# Nanobody design against a bacterial HicB-like antitoxin

The starting design was a 118-residue nanobody (VHH) with no well-defined position on its target, a bacterial protein containing a HicB-like antitoxin domain. All structures and binding effects here were computed rather than measured, and may be mistaken.

Starting nanobody: EVQLVESGGGLVQPGGSLTLSCAASGFTGPRTITAWYRQAPGKKRELVAGVFSSAYKEYMDSVKGRFTISRDNAKNSVYLQMNSLRAEDTAVYYCAAMEVSNASQWYWGQGTLVTVSS

Target: MPHYIAIVHKDDSSAYGISFPDLPGCFSAADGEGEILPNAMEALELYFEDVSDHPAPKGIEEVRAMPQIAADLTSGAYLIAVPYRFNGGKSQRVNITLPKGLLRLIDEEAARRKMTRSAFIGQAAEREVLE

Here is the predicted structure of the unmutated complex.
């Protein structure tokens, strides 16, 4: 799972500013610390919604060495690694065919986990693709 | 209802200056992220400058030192001061904003044309 490095700015107000050095124009913000990561992840999903070309993420050491980032870190900003799943954004409706017995097992396990069929299948496929 | 209205575009000679303004209204939350984007003919829309607050600003490399973004929270307005303009700065410039409380929705103005030509 790729991670894009974000820089988090905290000013004297209560808000946090979030931007991505690798991704020009990918901005977010948060009113509290607990919202930083979820909002940053949503910003990535929106940024890539209509984009097929995903830049390779820089590592944290490479980002830290960028002149503007280094200056911001001296002023109290900090870096976080924000995960992005390439296929985790907008859902598409598809039709598939599965063996009857397998589908029954899928539905039983999804129900046990309180998930939809689609959510279970997507999670299982993601595990196989990204491992 | 959120509205963004750009103004200040026009024809200007190379080396000249122009100030773009974006008046914002209708936001329900106290904090917004604002930015200027541009789109030249045949090119993708690209970030020019962004500001979260008056203290935090980002610029694309090609405009650093020439353009300055600023925000006046009392007037709900965002400005882009463009100096030392070049022919390659010719584009439609768009104001964009997002409310912090609704990070999934960006709002866009209709754009203002800047032409840099002799």
């Amino acid at each position: 799972m790729p991670h894009y490095i974000a820089i988090v700015h905290k000013d004297d107000s209560s808000a946090y500013g979030i931007s991505f050095p690798d991704l020009p124009g990918c901005f977010s913000a948060a009113d509290g610390e607990g919202e930083i990561l979820p909002n940053a992840m949503e910003a990535l999903e929106l940024y890539f919604e209509d984009v097929s070309d995903h830049p390779a993420p820089k590592g944290i050491e490479e980002v830290r060495a960028m002149p503007q980032i280094a200056a911001d870190l001296t002023s109290g900003a900090y870096l976080i690694a924000v995960p992005y799943r390439f296929n985790g954004g907008k859902s598409q409706r598809v039709n598939i065919t599965l063996p009857k017995g397998l589908l029954r097992l899928i539905d039983e396990e999804a129900a046990r986990r309180k998930m939809t069929r689609s959510a279970f299948i997507g999670q299982a496929a993601e595990r196989e693709v990204l491992e | 209802e959120v509205q963004l209205v750009e103004s200040g575009g026009g024809l200007v000679q190379p080396g000249g200056s122009l100030t773009l303004s974006c008046a914002a209204s209708g936001f329900t939350g106290p904090r917004t992220i604002t930015a200027w984007y541009r789109q030249a003919p045949g090119k993708k829309r690209e970030l020019v400058a962004g500001v979260f607050s008056s203290a935090y600003k980002e610029y694309m490399d090609s405009v650093k030192g020439r353009f300055t973004i600023s925000r006046d929270n009392a007037k709900n307005s965002v400005y882009l001061q463009m100096n030392s303009l070049r022919a390659e700065d010719t584009a439609v410039y768009y104001c964009a904003a997002m409310e912090v409380s609704n990070a999934s929705q960006w709002y866009w103005g209709q754009g203002t044309l800047v032409t840099v030509s002799s």

Numbering runs sequentially along each chain, without an antibody scheme, and residues are the nanobody's unless marked as the target's. Each step was made on the baseline, the best design up to that point.

Step 1. R31->Q, Y56->N, M98->V and V100->I gave a predicted loss. The swaps spanned all three CDR loops, but neither version could be placed reliably on the target, so contacts could not explain the result. The starting design remained the baseline.

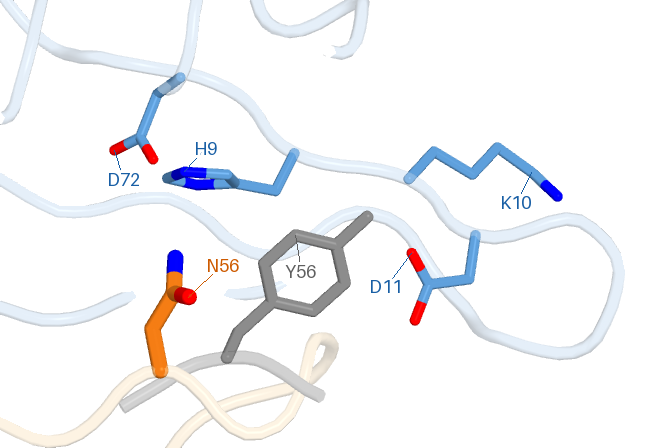
Y56->N near target H9, K10, D11 and D72, with the old side chain gray, the new one orange and target residues blue. Only one of the repeated predictions is pictured each time, with dashes for its possible hydrogen bonds; the text counts only contacts that most of the models share.

Step 2. N102->R and S104->Q in CDR3 were computed to be favorable and were kept. The nanobody now had a defined position, with Q104 hydrogen-bonding to target S28 and the target N39 backbone and resting against target E42. R102 made no lasting contact, which suggested that glutamine's longer polar reach mattered more, though neither swap was tested alone.

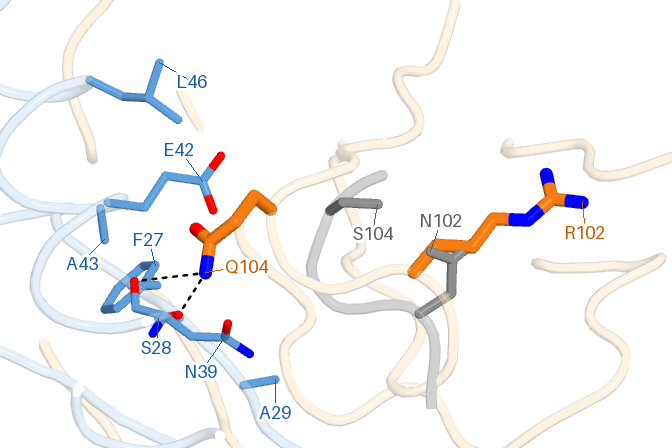
S104->Q and N102->R with target S28, N39 and E42, the old binder overlaid on the new pose.

Step 3. I33->V and A103->G brought a predicted gain and entered the baseline. In CDR1, V33 lay against target F27 as isoleucine had, while G103 in CDR3 gave up faint contacts with target A29 and N39. Elsewhere, F52 met target H9, S54 hydrogen-bonded to that histidine, and Q104 bonded to target E42. The smaller side chains may have let the loops settle closer.

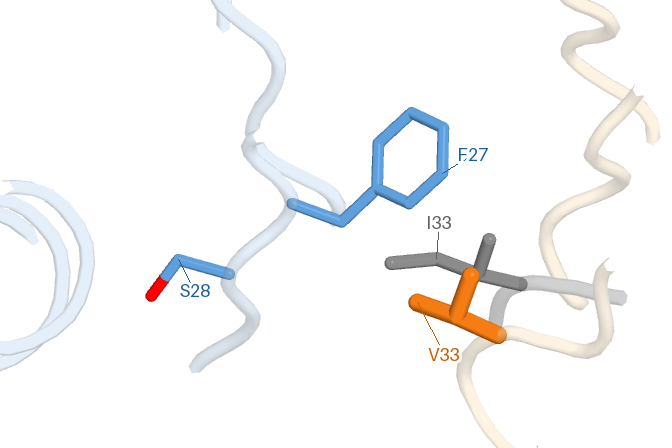
I33->V beside target F27 and S28.

Step 4. S53->R left the prediction essentially unchanged and was not kept. This CDR2 serine had grazed target D11, S14 and A15. Arginine leaned on target S14 but formed no salt bridge to make use of its charge.

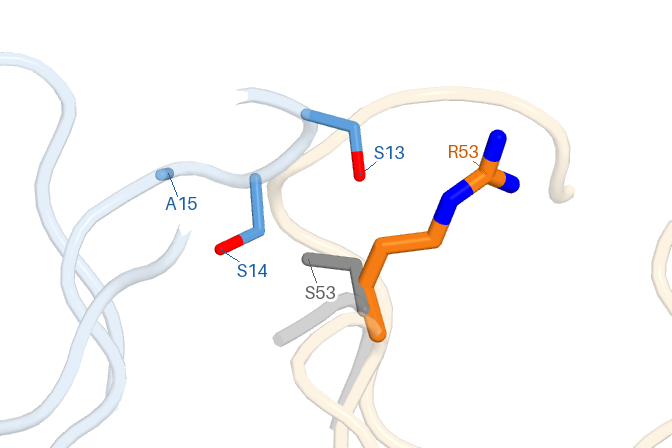
S53->R beside target S13, S14 and A15.

Step 5. V33->I, S53->I, S54->N and Q104->L caused a large predicted loss and were dropped. The nanobody no longer had a reliable placement. Leucine could not supply Q104's side-chain hydrogen bonds around target S28, N39 and E42, a plausible cause, although S54, which had bonded to target H9, was replaced too.

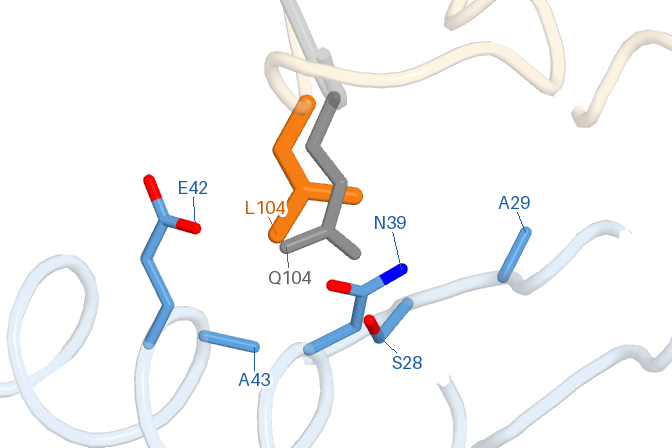
Q104->L among target S28, A29, N39 and E42.

Step 6. M98->T was computed to be neutral, so the baseline stood. Threonine lost methionine's contact with target S28, F52 left target I18, and Q104 lost its bonds to target S28 and N39. A new backbone hydrogen bond between P30 and target A15 may have compensated.

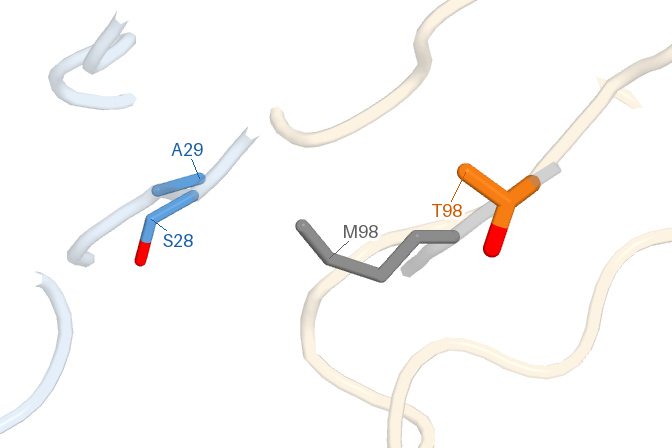
M98->T beside target S28 and A29.

Step 7. T32->S, A35->F, S53->T and Y56->F were computed to be strongly unfavorable and were discarded. T32 had rested on target A29 and Y56 on target H9 and D72, but the variant had no dependable position. A35 had already been within reach of target F27, so a bulky ring there may have crowded the interface, though that swap was not isolated.

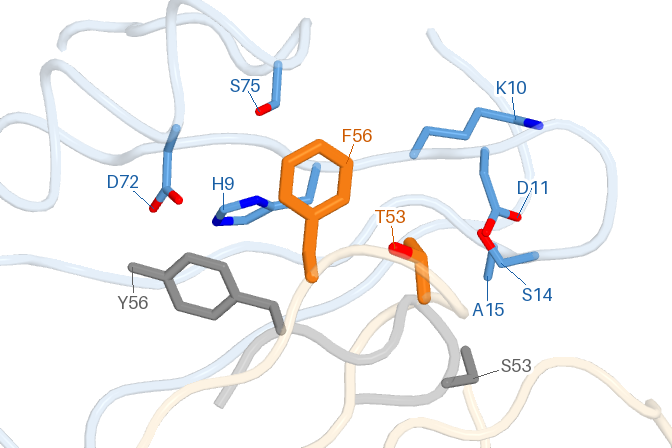
Y56->F and S53->T near target H9, D11, S14, A15 and D72.

Step 8. S53->P, S54->N, M98->V and Q105->R produced a predicted gain and were carried forward. P53 sat against target A15 and G17, closer than serine had, and may have stiffened CDR2. N54 traded a hydrogen bond for contact along target H9, K10 and D11. V98 only skimmed target F27, and position 105 still had no stable partner. P30 gained a backbone bond to target A15, and A35 and V100 met target F27 and D31 respectively, while Q104 lost bonds to target N39 and E42. No single swap could be credited.

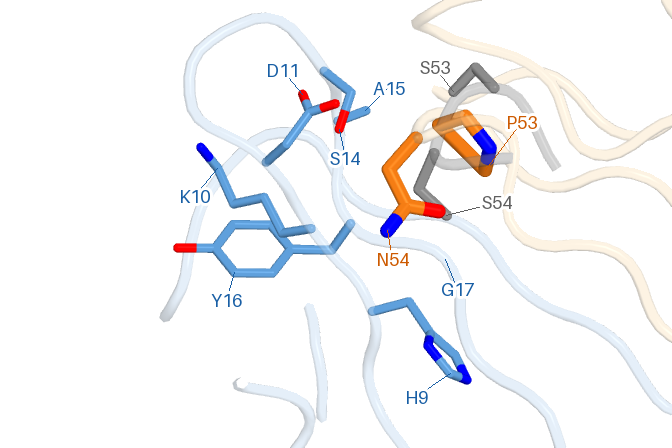
S54->N and S53->P along target H9, K10, D11, A15 and G17.

Step 9. Y56->G and V98->L made little predicted difference and were set aside. Glycine removed the ring's contacts with target H9 and D72, including a hydrogen bond to the aspartate, and L98 merely brushed target A29. F52 also left target G17 and I18, and E58 lost its bond to target S19. The contacts did not explain why this cost so little.

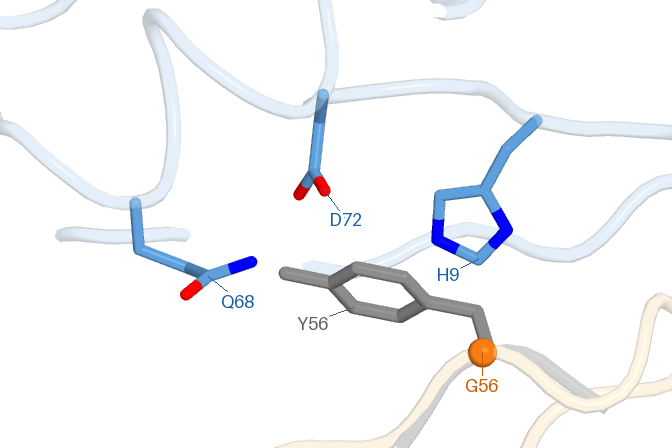
Y56->G near target H9, Q68 and D72.

Step 10. V100->A alone was computed to be favorable and joined the baseline. Alanine kept valine's contacts with target A29, A30 and D31. Meanwhile V98 settled onto target F27 and S28, and the Q104 backbone bonded to target E42. Less bulk at this position probably let CDR3 lie closer to the target strand.

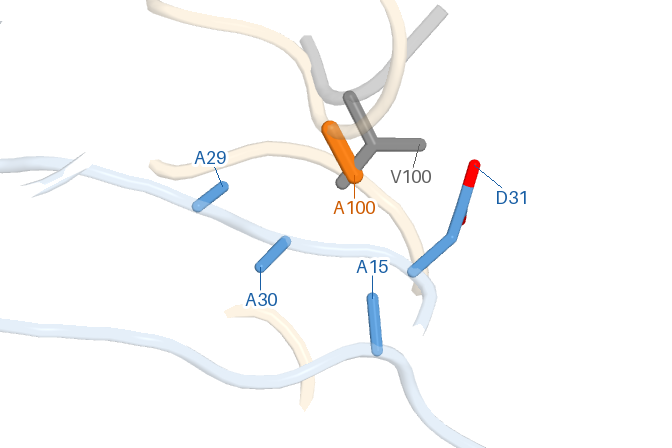
V100->A beside target A29, A30 and D31.

Step 11. S101->G had no clear predicted effect and was not adopted. A marginal contact with target A29 became an equally marginal one with target D31, consistent with a position at the rim of the interface.

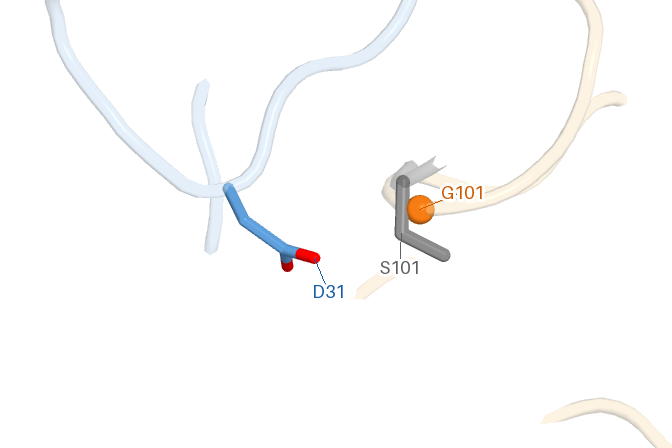
S101->G near target D31.

Step 12. R31->Y and Q104->N led to a large predicted loss and were rejected. Tyrosine lay against target S13 and S14 but gave up arginine's salt bridge to target D31. The shorter N104 still bonded to target S28 and E42, but exchanged a bond to the target A29 backbone for one to target N39, and V98 lifted off target F27 and S28. The lost charge pair, the shorter reach or both could have been responsible.

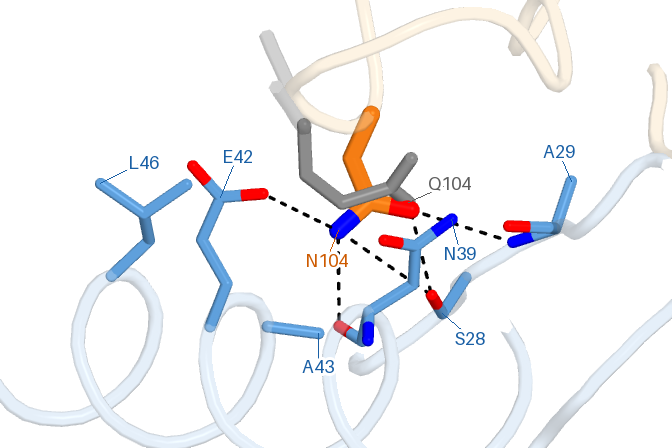
Q104->N among target S28, A29, N39 and E42.

Step 13. Y56->F and G103->R were computed to be level with the baseline, which stayed. Phenylalanine still met target H9 and D72 without tyrosine's hydrogen bond, suggesting that the hydroxyl was dispensable. R103, like glycine, only grazed target E42.

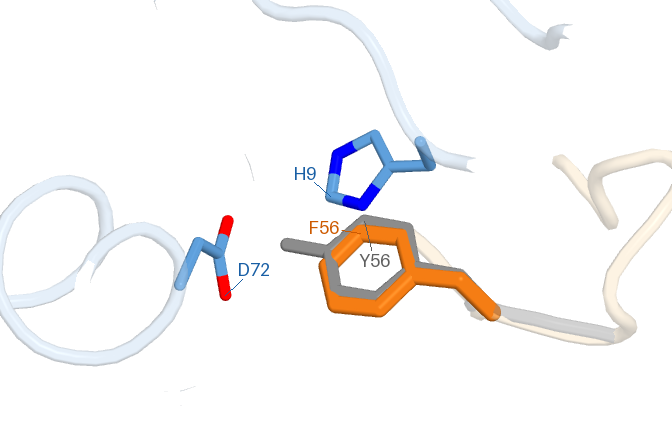
Y56->F beside target H9 and D72, the old binder overlaid on the new pose.

Step 14. P30->S, E99->L, S101->G and W106->P yielded a predicted gain and were retained. S30 preserved the backbone bond to target A15, positions 99 and 101 stayed peripheral, and P106 gave up tryptophan's contact with target F27. Its neighbor R105, however, now lay against target L46 and formed a salt bridge with target E49. The swaps may together have reshaped the end of CDR3 and brought that arginine into range.

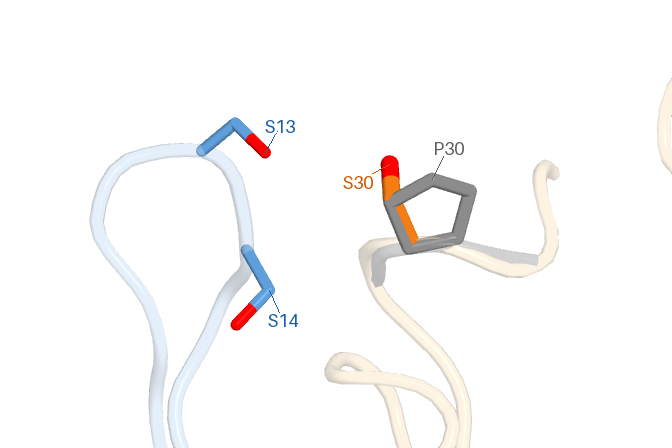
P30->S near target S13 and S14.

Step 15. Y56->G on its own was neutral in the prediction, and the baseline kept tyrosine. The contacts with target H9 and D72 vanished, as did that of F52 with target I18. Despite its hydrogen bond and aromatic packing, Y56 apparently contributed little overall.

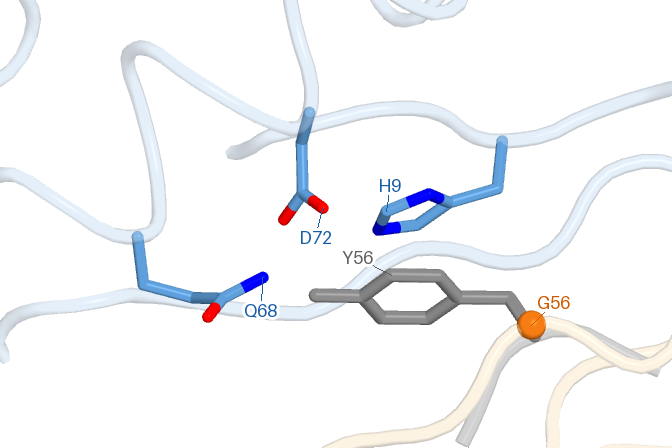
Y56->G with target H9, Q68 and D72.

Step 16. N54->Q, E58->N, A100->K and Q104->N were computed to be highly unfavorable and went no further. Q54 bonded to the target H9 backbone but left target K10, and N58 lost glutamate's bond to target S19. K100 made only glancing contact with target D31, with no salt bridge, where alanine had fitted against target A29 to D31. N104 lost target A29 and E42, and S30 and R31 came away from target A15. All three loops lost contacts, so the cause could not be assigned to one swap.

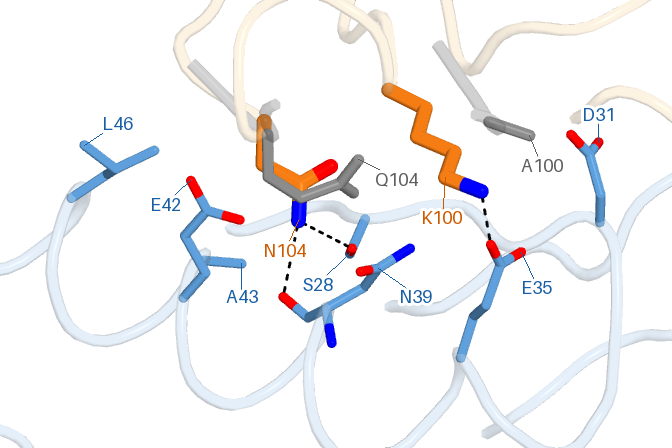
Q104->N and A100->K near target S28, D31, N39 and E42.

Step 17. V33->L, N54->E, Y56->Q and A100->N resulted in a large predicted loss, leaving the baseline intact. L33 still touched target F27, E54 and Q56 added hydrogen bonds to target H9, and N100 added one to target D31. Yet S30 lost its backbone bond to target A15, and framework residues Y37 and L47 lost packing against target G25 and P24 respectively. Extra bulk at 33 and 100 may have propped the surfaces apart, outweighing the new bonds.

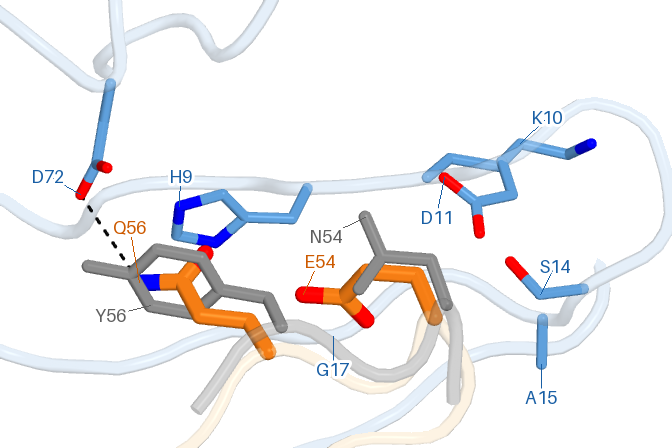
N54->E and Y56->Q near target H9, K10, D11 and D72.

The best design overall came from step 14. It carried the swaps of steps 2, 3, 8, 10 and 14, and showed a large predicted gain over the start, with a confidently modelled interface.

Final nanobody: EVQLVESGGGLVQPGGSLTLSCAASGFTGSRTVTAWYRQAPGKKRELVAGVFPNAYKEYMDSVKGRFTISRDNAKNSVYLQMNSLRAEDTAVYYCAAVLAGRGQRPYWGQGTLVTVSS

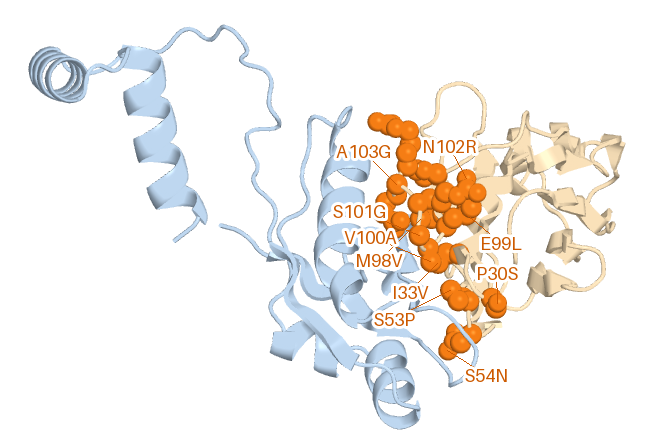
The final complex, with the target pale blue, the binder pale orange and side chains that differ from the start as orange spheres.

Overall, the predictions favored a binder lying close along the target strand from F27 to A30. Target F27 was surrounded by the nonpolar V33, A35, L47, F52 and V98, with E58 bonding to target S19 nearby and the framework's Y37 and M60 covering target G25 and P24. Compact side chains suited positions 33, 35 and 100, with the clearest evidence for alanine at 100. In CDR2, proline at 53 and asparagine at 54 followed the target surface between H9 and G17.

Around this center, the favored polar contacts were glutamine at 104 reaching target S28 and A29, arginines at 31 and 105 pairing with target D31 and E49, and a backbone bond from position 30 to target A15. Positions 56 and 101 tolerated glycine. The changes the predictions argued against were added bulk at 33, 35 or 100, loss of the arginine at 31, and a shorter or nonpolar residue at 104, although each of those large losses involved several swaps at once.